Designing an antibody Fv against a Rhizobiaceae DUF982 protein

The target was a DUF982 domain-containing protein from Rhizobiaceae. Its site consisted mainly of helices and a connecting loop, with basic and hydrophobic side chains close together.

Target sequence: MKAAEWSKVVWLEIGDGNPTRIRVSNSRQAAECLLERWSRKNNRAYKHAVMGCSRALKGLISDEIARIFLVEAAKQANYSFTVTKNENSVSKLEAEIAAITDQLLAAERAQISAH

Starting Fv: VH: QVQLQESGAELVRPGASVKLSCKASGYTFTDYHMNWVKQRPGQGLEWIGNIDPGNGKTNYNQKFKDKATLTVDKSSNTAYIQLSSPTSEDSAVYYCTRLDVDTTYWGQGTTLTVSA VL: DIQLTQSPALMSASPGEKVTMTCSASSSITDSYWYQQKPRSSPKPWIYLADMLASGVPARFSGSGSGTSYSLTISSMEAEDAATYYCQQFDNAPLTFGGGTKLELK

Predicted complex (target, then binder):
Amino acid sequence: MKAAEWSKVVWLEIGDGNPTRIRVSNSRQAAECLLERWSRKNNRAYKHAVMGCSRALKGLISDEIARIFLVEAAKQANYSFTVTKNENSVSKLEAEIAAITDQLLAAERAQISAH
Amino acid sequence: QVQLQESGAELVRPGASVKLSCKASGYTFTDYHMNWVKQRPGQGLEWIGNIDPGNGKTNYNQKFKDKATLTVDKSSNTAYIQLSSPTSEDSAVYYCTRLDVDTTYWGQGTTLTVSA
Amino acid sequence: DIQLTQSPALMSASPGEKVTMTCSASSSITDSYWYQQKPRSSPKPWIYLADMLASGVPARFSGSGSGTSYSLTISSMEAEDAATYYCQQFDNAPLTFGGGTKLELK
Repeated sequence: MKAAEWSKVVWLEIGDGNPTRIRVSNSRQAAECLLERWSRKNNRAYKHAVMGCSRALKGLISDEIARIFLVEAAKQANYSFTVTKNENSVSKLEAEIAAITDQLLAAERAQISAH
Repeated sequence: QVQLQESGAELVRPGASVKLSCKASGYTFTDYHMNWVKQRPGQGLEWIGNIDPGNGKTNYNQKFKDKATLTVDKSSNTAYIQLSSPTSEDSAVYYCTRLDVDTTYWGQGTTLTVSA
Repeated sequence: DIQLTQSPALMSASPGEKVTMTCSASSSITDSYWYQQKPRSSPKPWIYLADMLASGVPARFSGSGSGTSYSLTISSMEAEDAATYYCQQFDNAPLTFGGGTKLELK
């Protein structure tokens, strides 16, 4: 299952003396980063970020909210970060088209059920 | 301040399709999923499904997949639930709710009564 | 689907009594959510992530648990605590709620 791209990219700098810039553009990448790269994990912001990513990947909350939780976890951990536009958000347009299609089908379905 | 304002009580005959609304304010509507929950006396709370207002993608409880249709209107910050072929079993209070990791908000509920 | 079983379905407590109610999940979940509901009102968030109080919830309330077993405790019953309490899991679709524990003032 391919994770939906965020509308923005978070660039994190994490490392013990070897600064590595990590590109995070979706909730799967964020979860991997939180599990494999985070240094301090026993705090509220980290827990919210992990749960946020997990629920976003399951379709229970918005992926954009998972990005917000990741940023708050980065602030709590005192990591340097920047946030930029995601030029790969073409899937957002595709999702909007699918939503319009679903709304049209839902309206047709409701009309059929009323008869 | 976050508010979820639901439409008023409805009385419908069996089989007459009905559409309930939930108008959101106080936050960016497209940033949060909207959920719908049914409550009947003696049955407790049942999750119907959710919708992502940003892209219209839905996730349904299988029990309600052929009963409920969730839609949104982004221009009016309004979520809708449409119930097909209502029966007396559909008489309940319907809540819209914004469920999240550390915060939740609930509408005031809409009572639907399906007459015999 | 993860089923949540709340126990007891109905209980009474006098002012000052300690109250404990439970929520049992059919399979392991990460945490529980709790809601308080009074008649003719929508559910109010009460406890999230098993043990964190929602905004405005009195300190006499606490939550605990892990895996398949969760509880809500009131250290000293107050009259305004009479309500129905629901647990909820937010790990997997479909989201599910317990059947409720109705707490009455004795």

Residues were numbered sequentially along each chain, not by an antibody scheme. Binder residues carry the label VH or VL, and unlabelled residues belong to the target. None of these binders was made or tested; all structures and binding effects were predictions. Each step mutated the best design so far, called the incumbent.

Step 1 was VH N55W/VL D31W. VH N55, in CDR-H2, only grazed A95 and A99, while VL D31, in CDR-L1, formed a salt bridge with R55. According to the prediction, the pair made the binder worse at holding the target, and it was dropped. No reliable pose emerged. Tryptophan cannot form the salt bridge, a plausible cost, but either mutation could have been responsible.

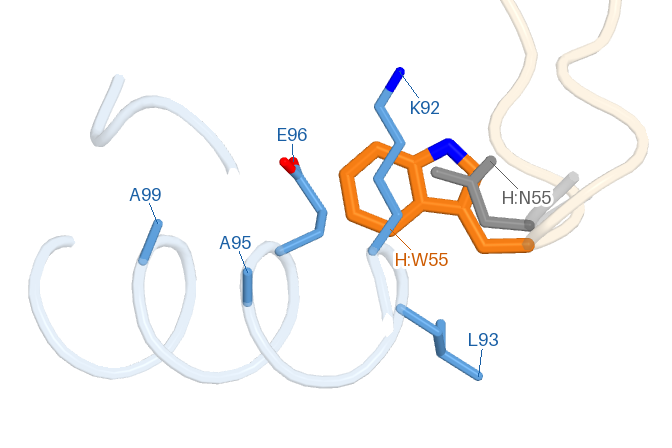
VH N55W near target K92, A95, E96 and A99, with the old side chain gray, the new one orange and target residues blue. Dashes in these pictures mark polar contacts in a single prediction; the text counts only contacts that most of the models share.

Step 2, VH L99V/VL D31K, changed a CDR-H3 leucine that brushed I61 and, again, the partner of R55. Our model estimated that this greatly diminished binding, so the starting design stayed. The variant could not be placed with confidence, though a lysine facing an arginine would be expected to repel it.

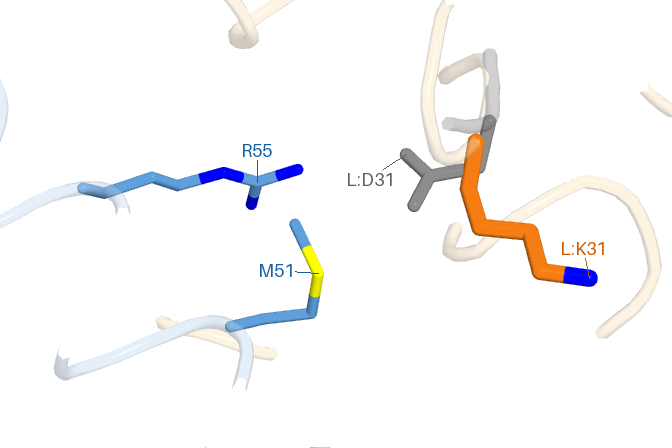
VL D31K laid onto the earlier design's pose, beside target M51 and R55.

Step 3 was VH H33N, in CDR-H1. The histidine lay against L60, I61 and S62 in the target's loop and hydrogen-bonded to the S62 backbone. Predicted affinity went down, and the mutation was discarded. With no dependable pose, lost packing was only a possible explanation.

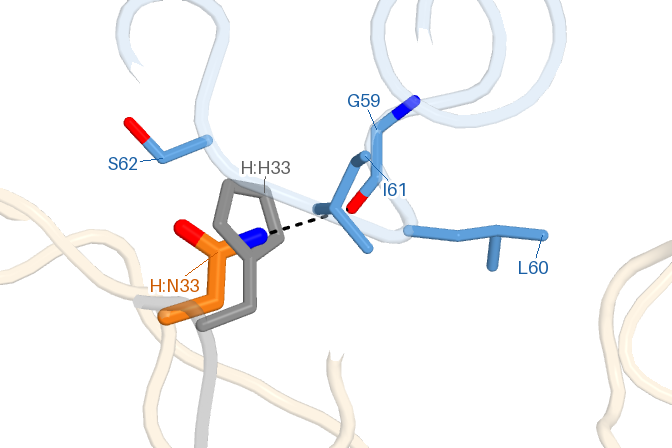
VH H33N beside target G59, L60, I61 and S62.

Step 4 was VL L49F, in CDR-L2, where leucine scarcely reached H48, M51 and R55. The mutation likely favored complex formation in the model, and the variant became the incumbent. Phenylalanine packed against H48 and M51, suggesting that its larger, flat side chain spanned a gap to the helix.

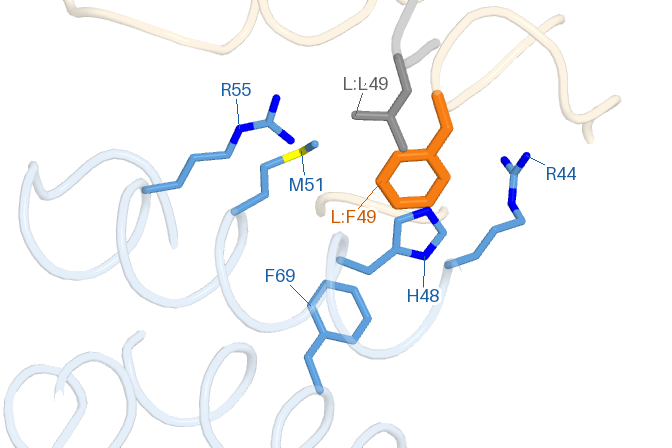
VL L49F among target R44, H48, M51, R55 and F69.

Step 5, VL F49S, replaced that ring on H48 and M51 with serine. Our calculations indicated that this disfavored complex formation, and phenylalanine stayed. Serine only skimmed R44, H48 and M51, and was probably too small and polar to cover this surface.

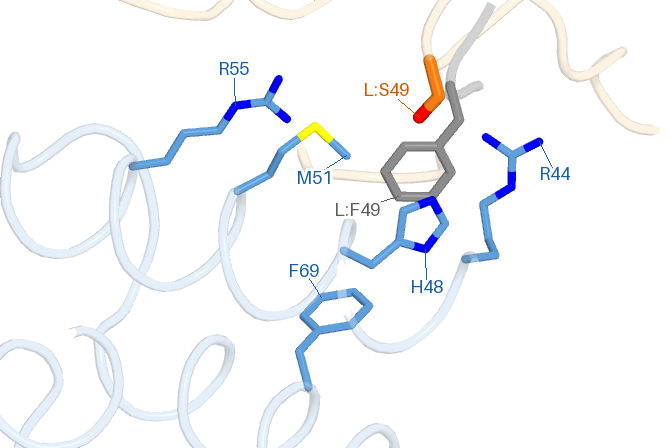
VL F49S among target R44, H48, M51, R55 and F69.

Step 6 was VH H33N/P53A. The histidine touched I61 and S62 and bonded to the S62 backbone; the CDR-H2 proline had no persistent target contact. The prediction made this binder worse at holding the target, and it was set aside. Asparagine retained only packing on I61, and alanine found no partner. VH D100 gained a hydrogen bond to R55, but VL Y33 and VL F90 lost theirs. A looser hold on S62 may have contributed.

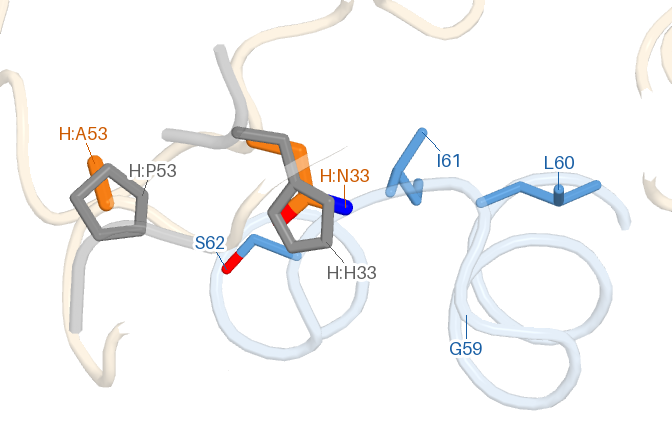
VH H33N/P53A with target G59, L60, I61 and S62.

Step 7 was VH D52N/VL T30G. The CDR-H2 aspartate made no lasting target contact, and the CDR-L1 threonine rested on M51. Our model estimated that the pair greatly boosted binding, and both mutations joined the incumbent. The new asparagine still lacked a steady partner, and glycine merely grazed K47, M51 and R55. However, the pose shifted: VH Y32 gained packing on S62 and E64, and VH H33 on G59, while VL F90 left L60. The benefit may have come from this reseating, which could not be assigned to either mutation alone.

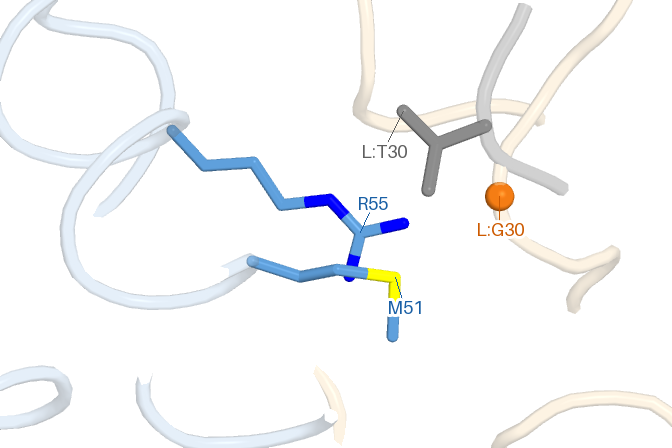
VL T30G beside target M51 and R55.

Step 8 was VL M52N, at a CDR-L2 methionine lying against R44. Predicted affinity fell, so methionine stayed. Asparagine hydrogen-bonded to R44 instead. Such a bond must compete with water, and it may have been worth less than nonpolar packing along the arginine.

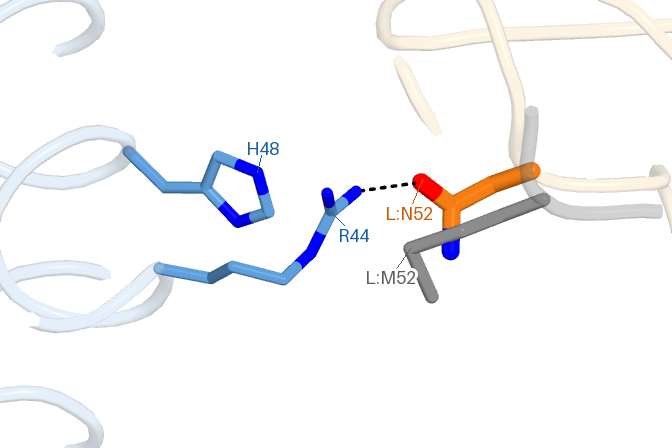
VL M52N beside target R44 and H48.

Step 9 was VL F49L/L95V. The phenylalanine now sat against H48 and F69, and the CDR-L3 leucine against L60. In the model, the pair likely disfavored complex formation by a wide margin, and it was rejected. VL L49 kept H48 but not F69, valine hardly reached L60, and VH Y32 came off S62. Shrinking both hydrophobic side chains probably cost more than new packing by VH V101 on H48 and M51 returned.

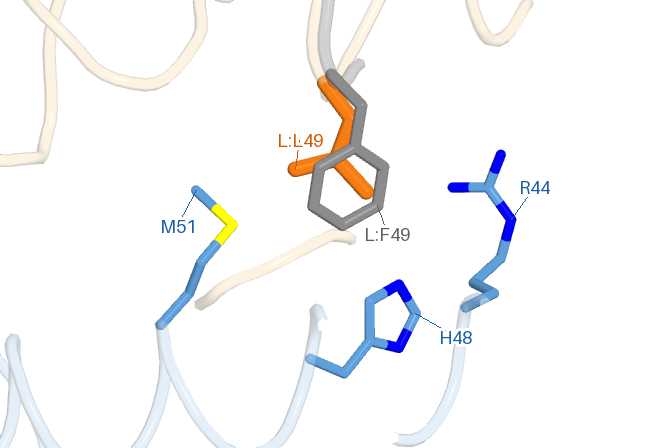
VL F49L near target R44, H48 and M51, with the old binder laid onto the new pose.

Step 10 was VH H33N/VL N92D. The histidine contacted G59, I61 and S62, with its backbone bonded to S62; the CDR-L3 asparagine hydrogen-bonded to K58. Our calculations indicated that the pair favored complex formation, and both mutations were carried forward. VH N33 kept the S62 contacts and added a hydrogen bond to the I61 backbone. VL D92 only brushed L60, with no salt bridge to K58. Since VH H33N had lost in steps 3 and 6, its value perhaps depended on the shifted pose, or else VL N92D supplied the gain.

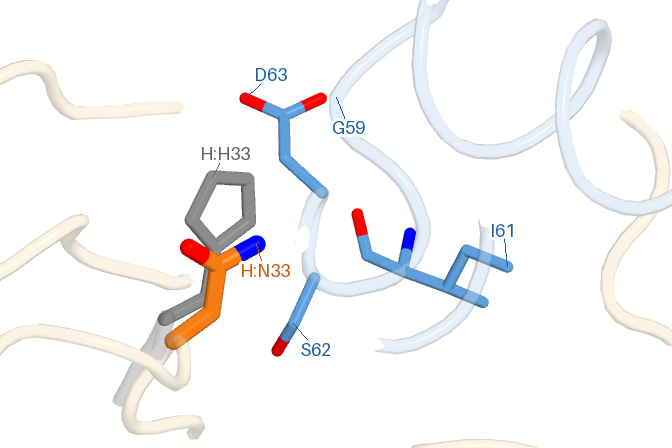
VH H33N beside target G59, I61, S62 and D63.

Step 11, VH N33I/N50T, changed asparagines bonded to the backbones of I61 and G59, respectively. According to the prediction, the binder became much worse at holding the target, and both asparagines stayed. Isoleucine packed against I61 and S62 but could not offer a side-chain hydrogen bond, and threonine scarcely met G59. The loop's backbone seemed to prefer polar partners long enough to reach it.

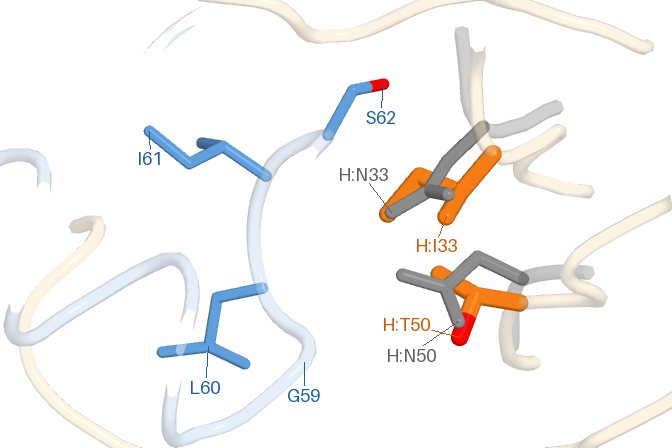
VH N33I/N50T beside target G59, L60, I61 and S62.

Step 12 was VH Y32P/VL L95M. The CDR-H1 tyrosine lay across S62, E64 and I65, and the leucine against L60. Our model estimated sharply diminished binding, and the incumbent stood. Methionine still covered L60, whereas proline only grazed S62. Hydrogen bonds from VH D31 to S7 and VH N33 to I61 vanished, though others formed. Losing the ring was a plausible cause, and proline may also have distorted CDR-H1.

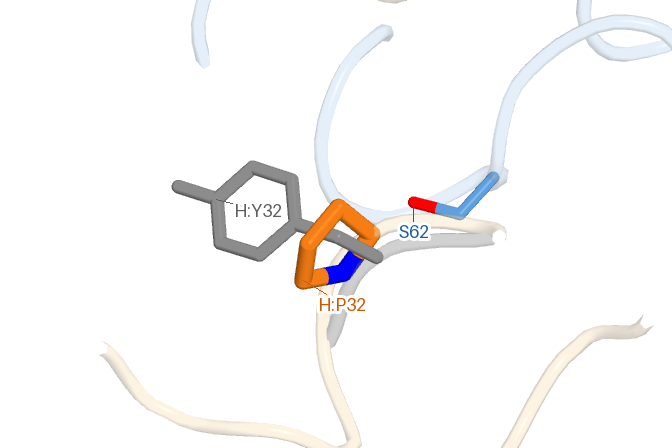
VH Y32P near target S62, with the old binder laid onto the new pose.

Step 13 was VL F49L alone, at the ring contacting H48 and F69. Predicted affinity went down, and phenylalanine was retained. Leucine kept H48 and gained a backbone hydrogen bond to R44, but both it and VH D102 lost F69. As in step 4, the ring's reach appeared to matter.

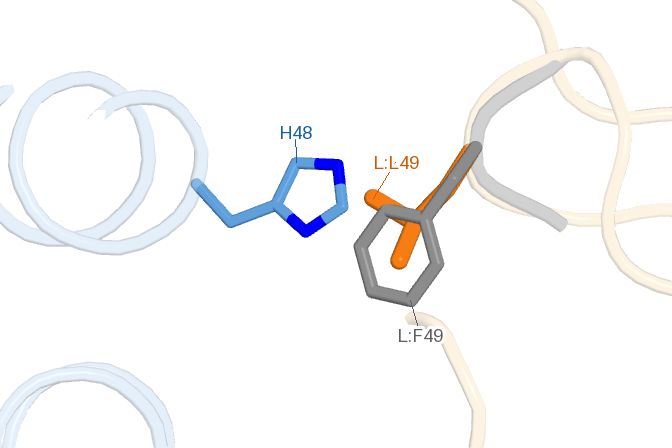
VL F49L near target H48, with the old binder laid onto the new pose.

Step 14, VH Y32D/VL L95I, revisited the tyrosine on S62, E64 and I65 and the leucine on L60. As modelled, it likely disfavored complex formation strongly, and neither mutation was kept. Aspartate packed only against I65, and isoleucine made little contact with L60. Reduced packing at both positions, and perhaps a new negative charge near E64, could explain the result.

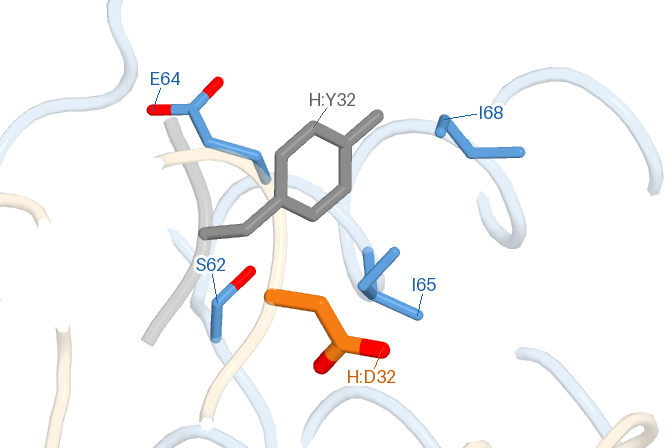
VH Y32D beside target S62, E64, I65 and I68.

Step 15 was VL D91E, in CDR-L3. The aspartate formed a salt bridge with R55 and bonded through its backbone to K58. Our calculations indicated that the mutation was roughly neutral toward complex formation, and the incumbent stayed. Glutamate preserved both interactions, suggesting that either acid's length suited this position.

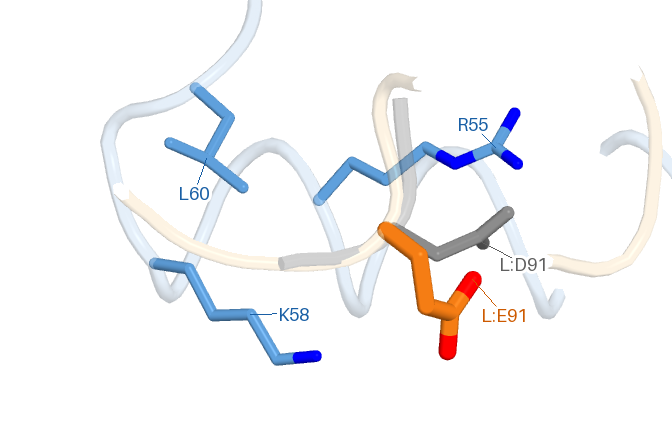
VL D91E beside target R55, K58 and L60.

Step 16 was VH Y32S, changing only the tyrosine on S62, E64 and I65. The prediction made the binder far worse at holding the target, so tyrosine remained. Serine just brushed S62, and the hydrogen bonds from VH D31 to S7 and VH N33 to I61 were lost. This isolated the position's importance: the ring probably both covered the target and positioned its neighbors.

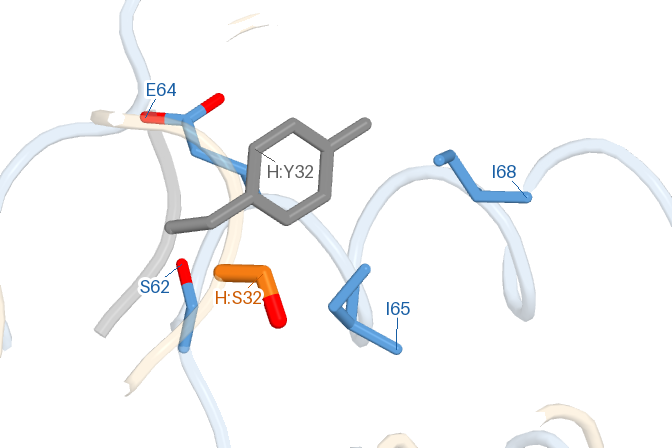
VH Y32S beside target S62, E64, I65 and I68.

The best design was the incumbent from step 10, carrying VH H33N/D52N and VL T30G/L49F/N92D. Its predicted binding was far better than that of the starting Fv, and its interface was modelled with confidence.

Final Fv: VH: QVQLQESGAELVRPGASVKLSCKASGYTFTDYNMNWVKQRPGQGLEWIGNINPGNGKTNYNQKFKDKATLTVDKSSNTAYIQLSSPTSEDSAVYYCTRLDVDTTYWGQGTTLTVSA VL: DIQLTQSPALMSASPGEKVTMTCSASSSIGDSYWYQQKPRSSPKPWIYFADMLASGVPARFSGSGSGTSYSLTISSMEAEDAATYYCQQFDDAPLTFGGGTKLELK

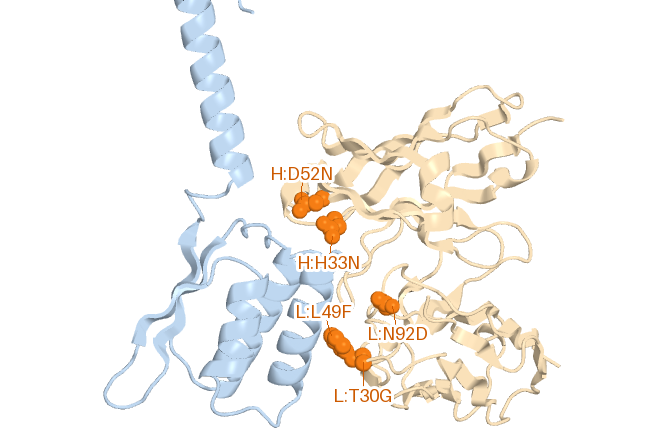
The whole final complex, with the target pale blue, the binder pale orange and side chains that differ from the start as orange spheres.

Against this target, the predictions favored aromatic rings at VH 32, over S62, E64 and I65, and at VL 49, against H48 and F69. Along the loop from G59 to S62, they favored asparagines at VH 33 and VH 50 as backbone partners, although asparagine at VH 33 succeeded only after the pose shifted and alongside VL N92D. That shift came with asparagine at VH 52 and glycine at VL 30, introduced together. The preferred design met R55 with acids at VL 31 and VL 91, R44 with methionine at VL 52 and a salt bridge from VL D51, and L60 with leucine at VL 95.

The predictions argued against shrinking either ring or trading the methionine's packing for an asparagine hydrogen bond. On the weaker evidence of paired mutations, they also argued against a bulky or positive residue at VL 31, replacing the leucine at VL 95, and removing the asparagines that held the target's loop.